The target was a thioredoxin domain-containing protein from Amphimedon queenslandica.

Target sequence: MDLESEEMLKEVLKEQKSRLLVLHFWTTWSEPSRHINEALTDLSQTYSQHRFIKIEAEEQSQVSLKYSVTAVPTVVFVKGRVMRAMSIGGGS

Starting minibinder sequence: QFFIYTKELIKDDDGNLVPIDRLTMPKFGLGQAGNAEELNKMYRKADVDAMIEAARKIIEQAEKENQ

Co-folded model of the target and the binder:
Amino acid sequence: MDLESEEMLKEVLKEQKSRLLVLHFWTTWSEPSRHINEALTDLSQTYSQHRFIKIEAEEQSQVSLKYSVTAVPTVVFVKGRVMRAMSIGGGS
Amino acid sequence: QFFIYTKELIKDDDGNLVPIDRLTMPKFGLGQAGNAEELNKMYRKADVDAMIEAARKIIEQAEKENQ
């Protein structure tokens, strides 16, 4: 599903403590991030018990900052108190 | 394709520092790109496929841990 607000994310985080949450940070100008959106949508149909959220990184800049997202595509996996991120490019 | 592992700290809503494990696929030359069109040309299908496969493995492992 598409993230509409930071408040929506807070509600999802509250309800998903025992399940995997998959956050995909993407932009319309990034072809790789659009392709990963498609792949993750397919995976969400196979793994429907996990929560998949698409986040437009520039429209949701406060969320992108919170997770230190400096490049797209970036996928963040949250399960309980464990967070893992995966990016192409970015960082240092 | 390979990923570089880093461990970072991010702040939660209460101001507490929480660890995040980050895997980054480095892309040489990205700092030389002058626009999004050039950045898109530097990405390869193999890079995207590697990220998708790595993501799939994380998702599948989480399924096994819940069973």

All structures and effects on binding described here were predicted by computer, and none was measured.

## Round 1: E8S+I52V

In the binder's first strand, E8 grazed target S68, while I52 in its second helix rested against target I36 and A39. The double substitution ranked lower than the starting design, which remained the running best. The variant could not be placed reliably on the target. The shorter valine may have loosened a hydrophobic contact, but neither change was tested alone.

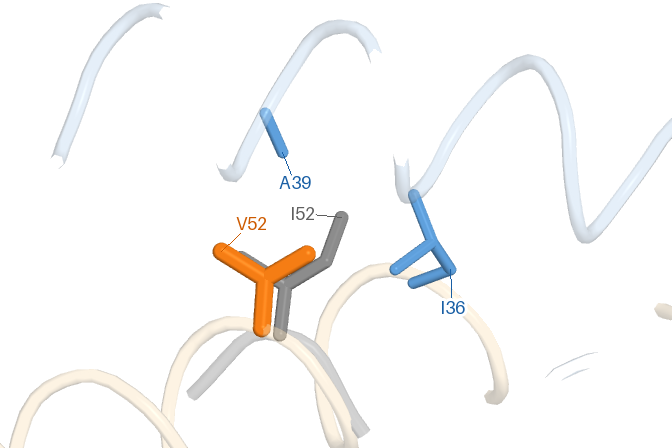
I52V beside target I36 and A39, with the old side chain in gray, the new one in orange and target residues in blue. These views use one predicted model apiece and draw its polar contacts as dashes; some don't hold up in repeat predictions, and the text doesn't count them.

## Round 2: R56E+N66S

Both positions lay in the binder's second helix, where R56 leaned on target L43 and N66 hydrogen-bonded to target K79. This pair ranked lower. E56 still reached target L43, but S66 had no lasting partner, and a shift in pose drew binder M25 and K27 off target I88. Either the lost hydrogen bond or the charge reversal could have been responsible.

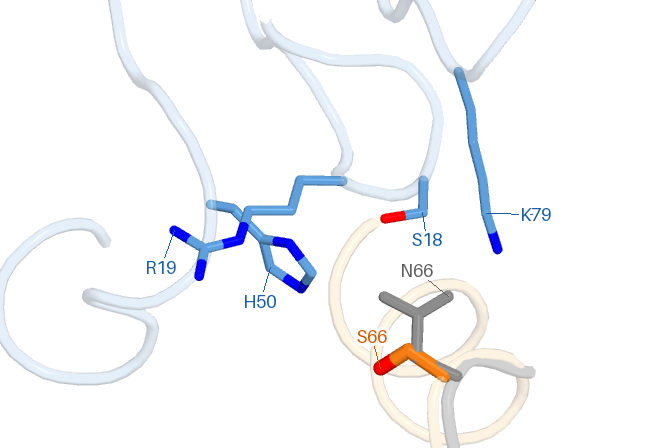
N66S with target S18, R19, H50 and K79.

## Round 3: N16E

N16, in the binder's second strand, had no persistent contact with the target. With glutamate there the design ranked higher, and N16E was carried forward. E16 found no steady partner either, although binder L39 now lay against target W29. The benefit was presumably indirect, since the contacts at position 16 did not explain it.

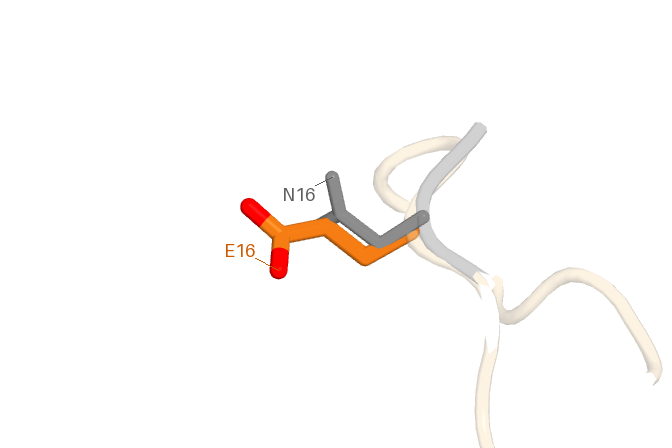
N16E, with no target residue near enough to show.

## Round 4: M25F

Binder loop residue M25 formed backbone hydrogen bonds with target S87 and G89 and touched target I88. Phenylalanine ranked lower than the running best. It kept those contacts, but binder Y43 lost its hydrogen bond to the backbone of target V72 and its contact with target I88. In this pose, a rigid ring may have disturbed neighbours that flexible methionine accommodated.

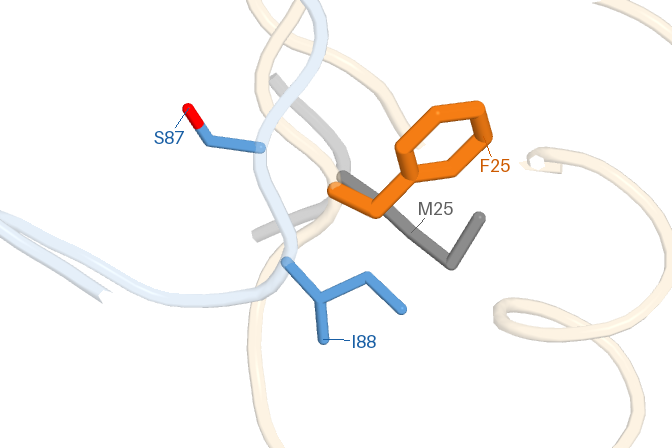
M25F next to target S87 and I88.

## Round 5: L30E

L30, in a binder loop, only brushed target G89. The substitution ranked lower. E30 made glancing contact with target G89 and G90, and binder N40 no longer rested against target E31. Glycines offer no positive charge to a carboxylate, so the glutamate probably had little to gain there.

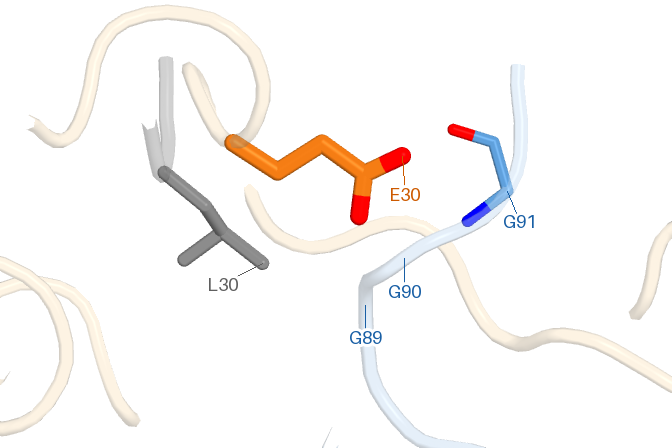
L30E near target G89, G90 and G91, with the old binder superimposed on the new pose.

## Round 6: D13Y

Binder loop residue D13 formed a salt bridge with target K66 and touched target K10, though it also lay near the like charge of target E6. Tyrosine ranked far lower, and no dependable pose emerged. A small acid plausibly suited this pair of lysines better than a bulky, neutral ring.

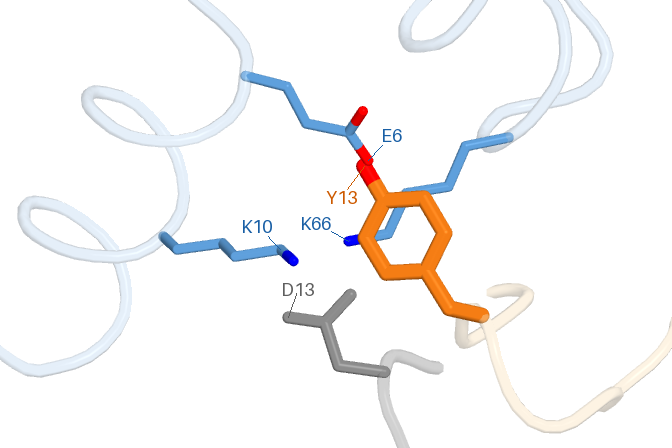
D13Y with target E6, K10 and K66, the variant superimposed on the earlier design's pose.

## Round 7: I10A+D21G

I10, in the binder's first strand, lay against target Y67 and M83, and D21, in the second, paired its backbone with target M83 and A85. The variant ranked about level with the running best and was not kept.

The pose nevertheless changed. A10 met target A85, while binder G21 and L23 formed backbone hydrogen bonds with target F77 and V75, respectively. This new strand pairing may have offset the losses, which included the salt bridge from binder D13 to target K66.

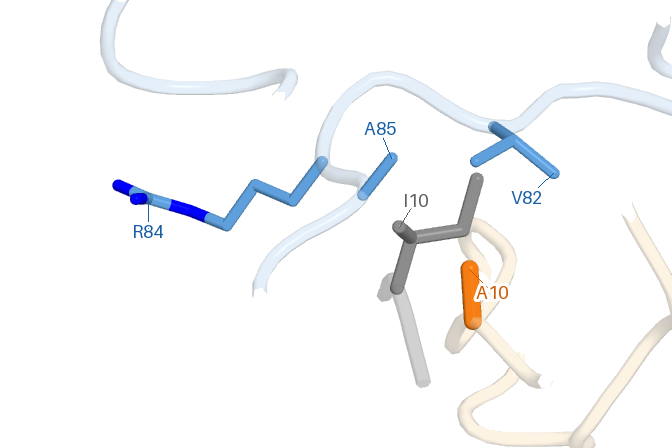
I10A with target V82, R84 and A85, the old binder overlaid on the new pose.

## Round 8: I20D+D21E

Binder I20 nestled against target M83, R84 and A85, beside the backbone bonds from D21 to target M83 and A85. Changing both produced a design that ranked far lower. Neither new residue held on to the target, and the binder's N-terminal segment paired with target A85, S87 and G89 instead. Putting a charge in place of a hydrophobic side chain was the likelier cause, though I20D was not isolated.

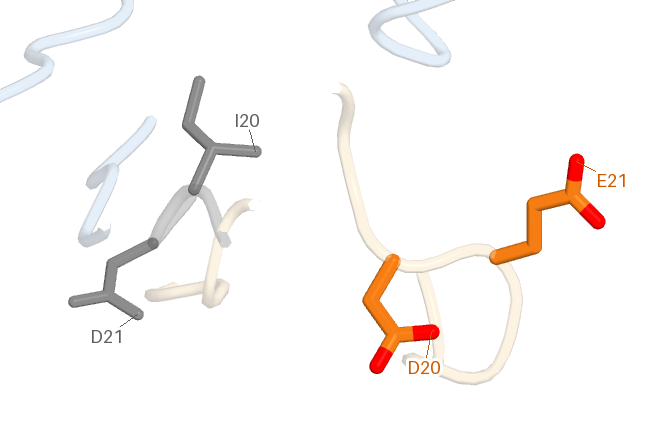
I20D+D21E, with the old binder overlaid on the new pose and no target residue within range.

## Round 9: K11M

K11, in the binder's first strand, made only marginal contact with target K66. Methionine ranked far lower. M11 had no stable target contact, binder I10 left target Y67 and M83, and the binder's N-terminus again paired with the target. The lysine's faint contact did not account for so large an effect, but its charge may have helped keep the strands properly arranged.

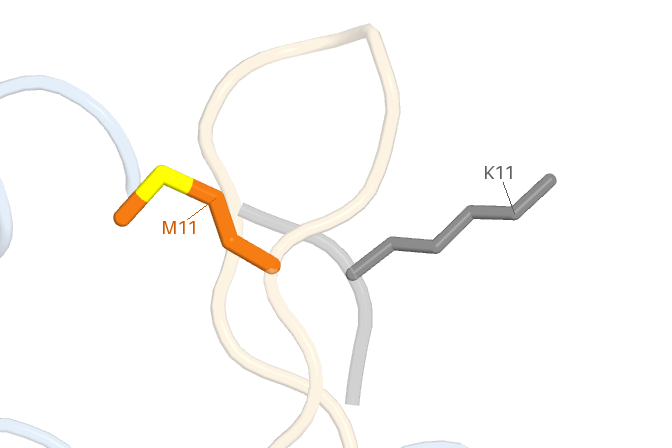
K11M, with the old binder superimposed on the new pose and no target residue close enough to draw.

## Round 10: L39A

In the binder's first helix, L39 sat against target W29. Trimming it to alanine gave a lower rank. A39 no longer reached the target, although binder T24 picked up target G89. A methyl group was probably too short to cover the tryptophan ring or support the surrounding binder residues.

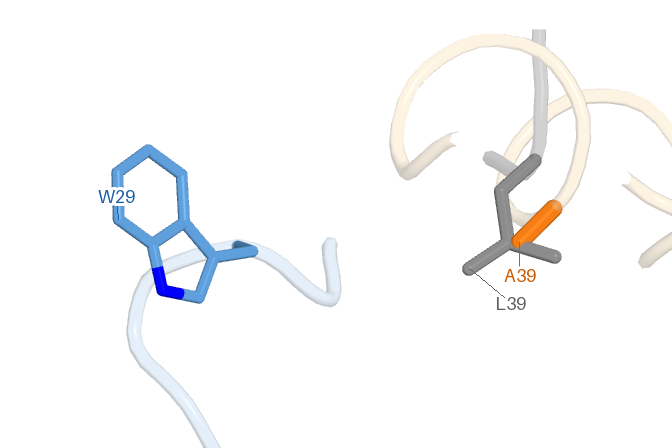
L39A and target W29.

## Round 11: A33K

Binder loop residue A33 had no regular partner on the target. The lysine variant ranked higher and became the running best, now carrying N16E+A33K.

K33 lay against target W29, and the pose shifted. Binder I20 moved from target M83 to the strand residues V76 and V78, and binder D14 gained a salt bridge with target R81. Lysine's long aliphatic stem and positive tip both suit an aromatic ring, so the contact with W29 may have favored this arrangement.

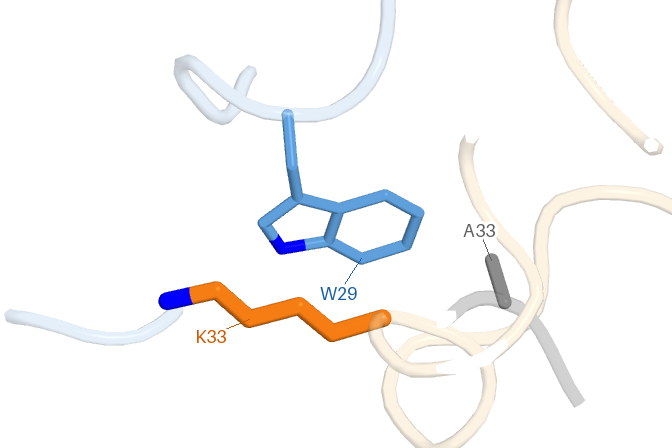
A33K beside target W29, with the old binder overlaid on the new pose.

## Round 12: E63L

Near the end of the binder's second helix, E63 touched target Y47 and H50 and hydrogen-bonded to target Q49 and H50. Leucine left the rank essentially unchanged and was not adopted. L63 contacted the same residues without the hydrogen bonds, and the helix lost contacts with target H35 and L40. Nonpolar contact may have roughly compensated.

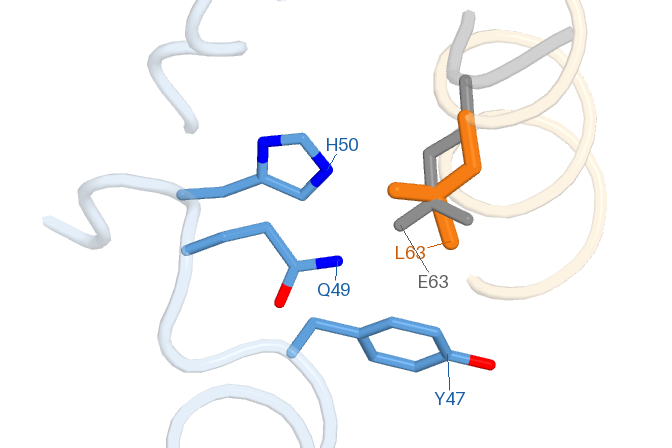
E63L among target Y47, Q49 and H50.

## Round 13: G29R+I59A

Binder loop residue G29 skimmed target W29, T70 and A71, while I59 in the second helix sat among target L20, Y47, F52 and F77. Together the substitutions ranked higher, and both joined the running best.

R29 still touched its neighbours only lightly, but binder L30 and G31 gained contacts with target E58, and binder Q32 met target W29. A59 retained target Y47 and hydrogen-bonded through its backbone to target H50. Replacing glycine may have steadied the loop, or the smaller alanine may have let the helix settle differently. The credit could not be divided.

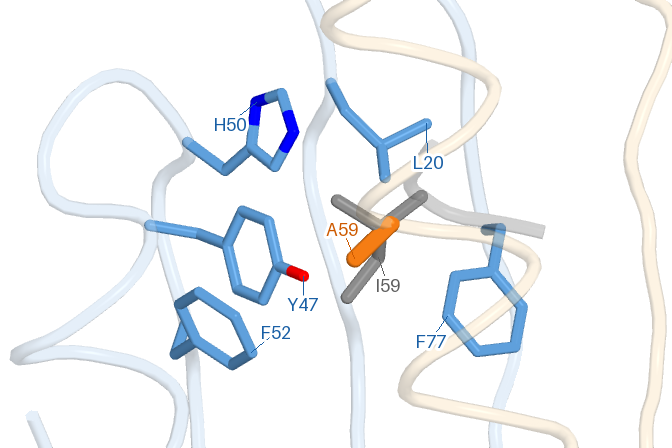
I59A with target L20, Y47, H50, F52 and F77.

## Round 14: K33R

Binder K33 rested on target W29. Arginine ranked about the same, so lysine stayed. R33 preserved the tryptophan contact and added a salt bridge with target E58, without evident benefit. This suggested that the useful feature was one both residues shared, a long, positively charged side chain able to reach the ring.

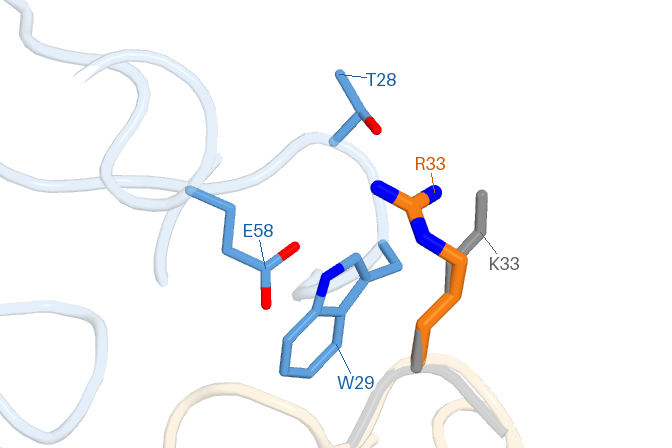
K33R with target T28, W29 and E58.

## Round 15: E63L

In the current running best, binder E63 contacted only target Y47. On this background, leucine ranked lower. L63 touched target Y47 and Q49, but the pose moved, separating binder I10, D13 and I20 from target Y67, K66 and V76, respectively. These distant losses may have outweighed the gains, and the contrast with round 12 indicated that the substitution's effect depended on the rest of the design.

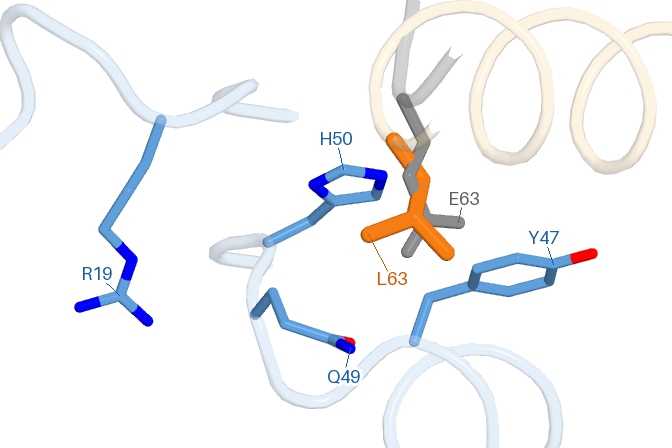
E63L with target R19, Y47, Q49 and H50.

## Round 16: L39M

By now, binder L39 only grazed target W29. A lower rank followed its replacement with methionine. M39 made no sustained target contact, and binder Q32 lost target W29, although binder F28 gained it. Since alanine had also fallen short, leucine's branched shape may have helped organize the binder around the tryptophan.

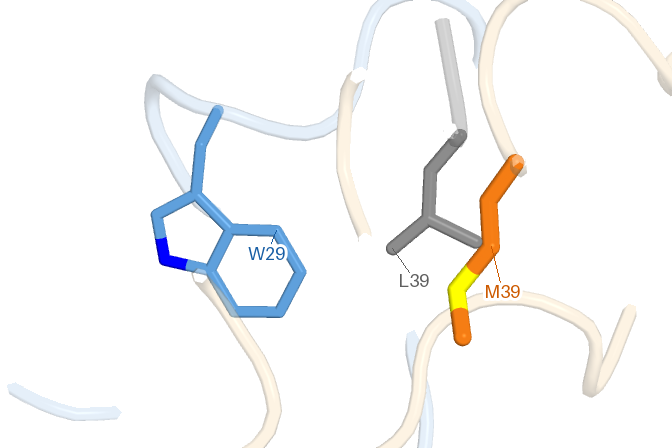
L39M near target W29.

## Round 17: K33A

This substitution returned binder K33, which lay against target W29, to its original alanine. The reversion ranked far lower. A33 lost hold of the target, binder I10, D13 and I20 gave up contacts, and the binder's N-terminus paired with target S87 and G89. With rounds 11 and 14, this supported the inference that a long side chain on target W29 helped anchor the whole pose.

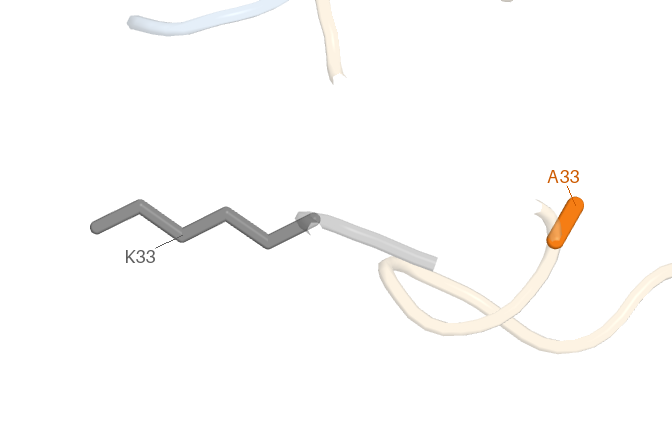
K33A, with the old binder overlaid on the new pose and no target residue near enough to show.

## Round 18: E38A

E38, in the binder's first helix, had no consistent contact with the target. Alanine made no appreciable difference to the rank and was not retained. A38 was equally uninvolved, suggesting that this side chain contributed little to the interface.

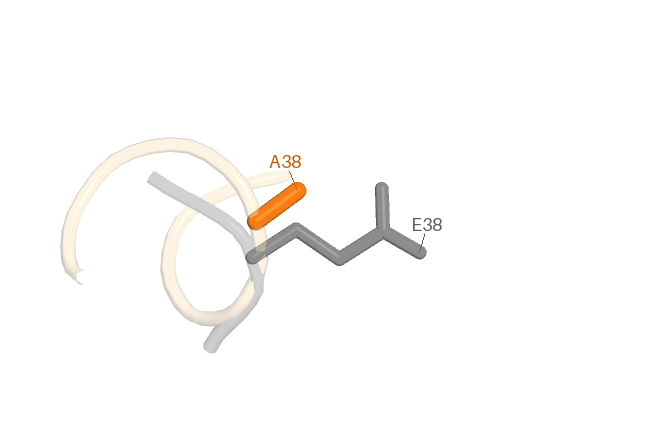
E38A, with no target residue within drawing range.

## Round 19: M25F+E63L

Binder M25 now touched target P73 and shared a backbone hydrogen bond with it, while E63 lay against target Y47. The combination ranked on a par with the running best, which stood.

F25 kept the contacts with target P73 and added target P32, and L63 touched target Y47, Q49 and H50. Binder F28 also gained contacts with target W29, S30 and V72. Phenylalanine may have suited these prolines better than its surroundings in round 4, offsetting the cost of E63L, but it was not tested alone in this pose.

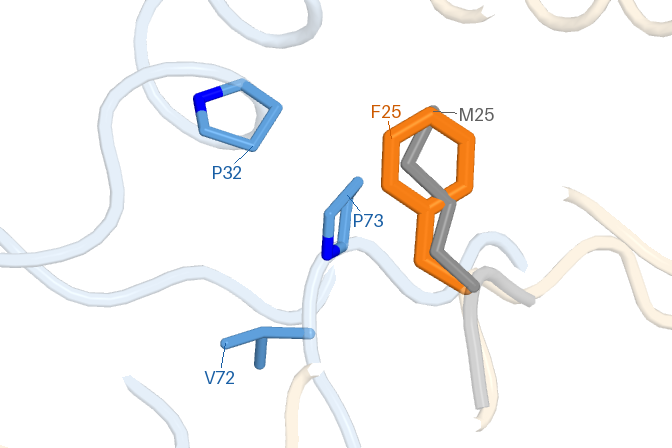
M25F with target P32, V72 and P73.

## The final design

The best design overall came from round 13. It carried N16E+G29R+A33K+I59A, ranked far higher than the start and had a confidently predicted interface.

Final sequence: QFFIYTKELIKDDDGELVPIDRLTMPKFRLGQKGNAEELNKMYRKADVDAMIEAARKIAEQAEKENQ

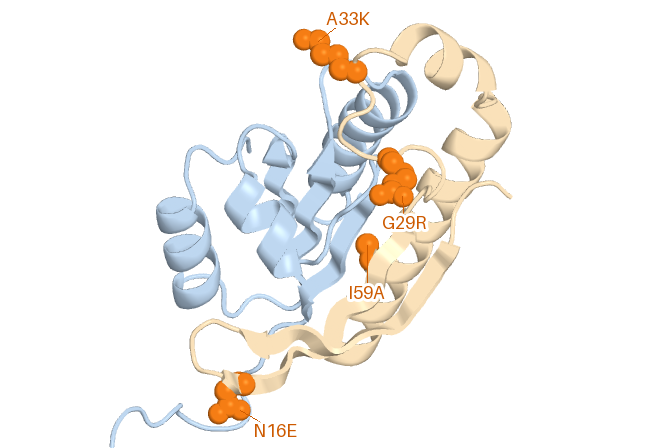
The final complex, with the target in pale blue, the binder in pale orange and side chains that differ from the start as orange spheres.

## What the target wanted from a binder

The predictions favored a long, positively charged residue at binder position 33, where lysine and arginine served about equally against target W29. Binder Q32 and A36 also met that ring, and leucine was preferred to alanine or methionine at position 39. In the same region, binder F28 and L30 formed backbone hydrogen bonds with target V72 and T70, with the leucine lying among target A57, E58 and V69 to V72.

The favored pose also paired the backbone of binder D21, L23 and M25 with target F77, V75 and P73. Hydrophobic I20 covered target V76 and V78, binder I10 met target Y67, and the binder acids D12 and D13 formed salt bridges with target R81 and K66. Along the binder's second helix, nonpolar V48, M51 and I52 gathered at target I36, and A55 and I58 at target F77. Binder N40 and Y43 added hydrogen bonds around target E31. Most of these positions were never varied alone, so their roles rested on the modelled structure. E16 helped without a steady contact, and R29 and A59 were supported only as a pair.

The predictions weighed most heavily against alanine at binder position 33, tyrosine at 13, methionine at 11 and the acidic pair I20D+D21E. Each displaced the binder or left its pose uncertain. Extra local contacts did not by themselves raise predicted binding, which appeared to depend on keeping the binder's strands, loop and helices seated together.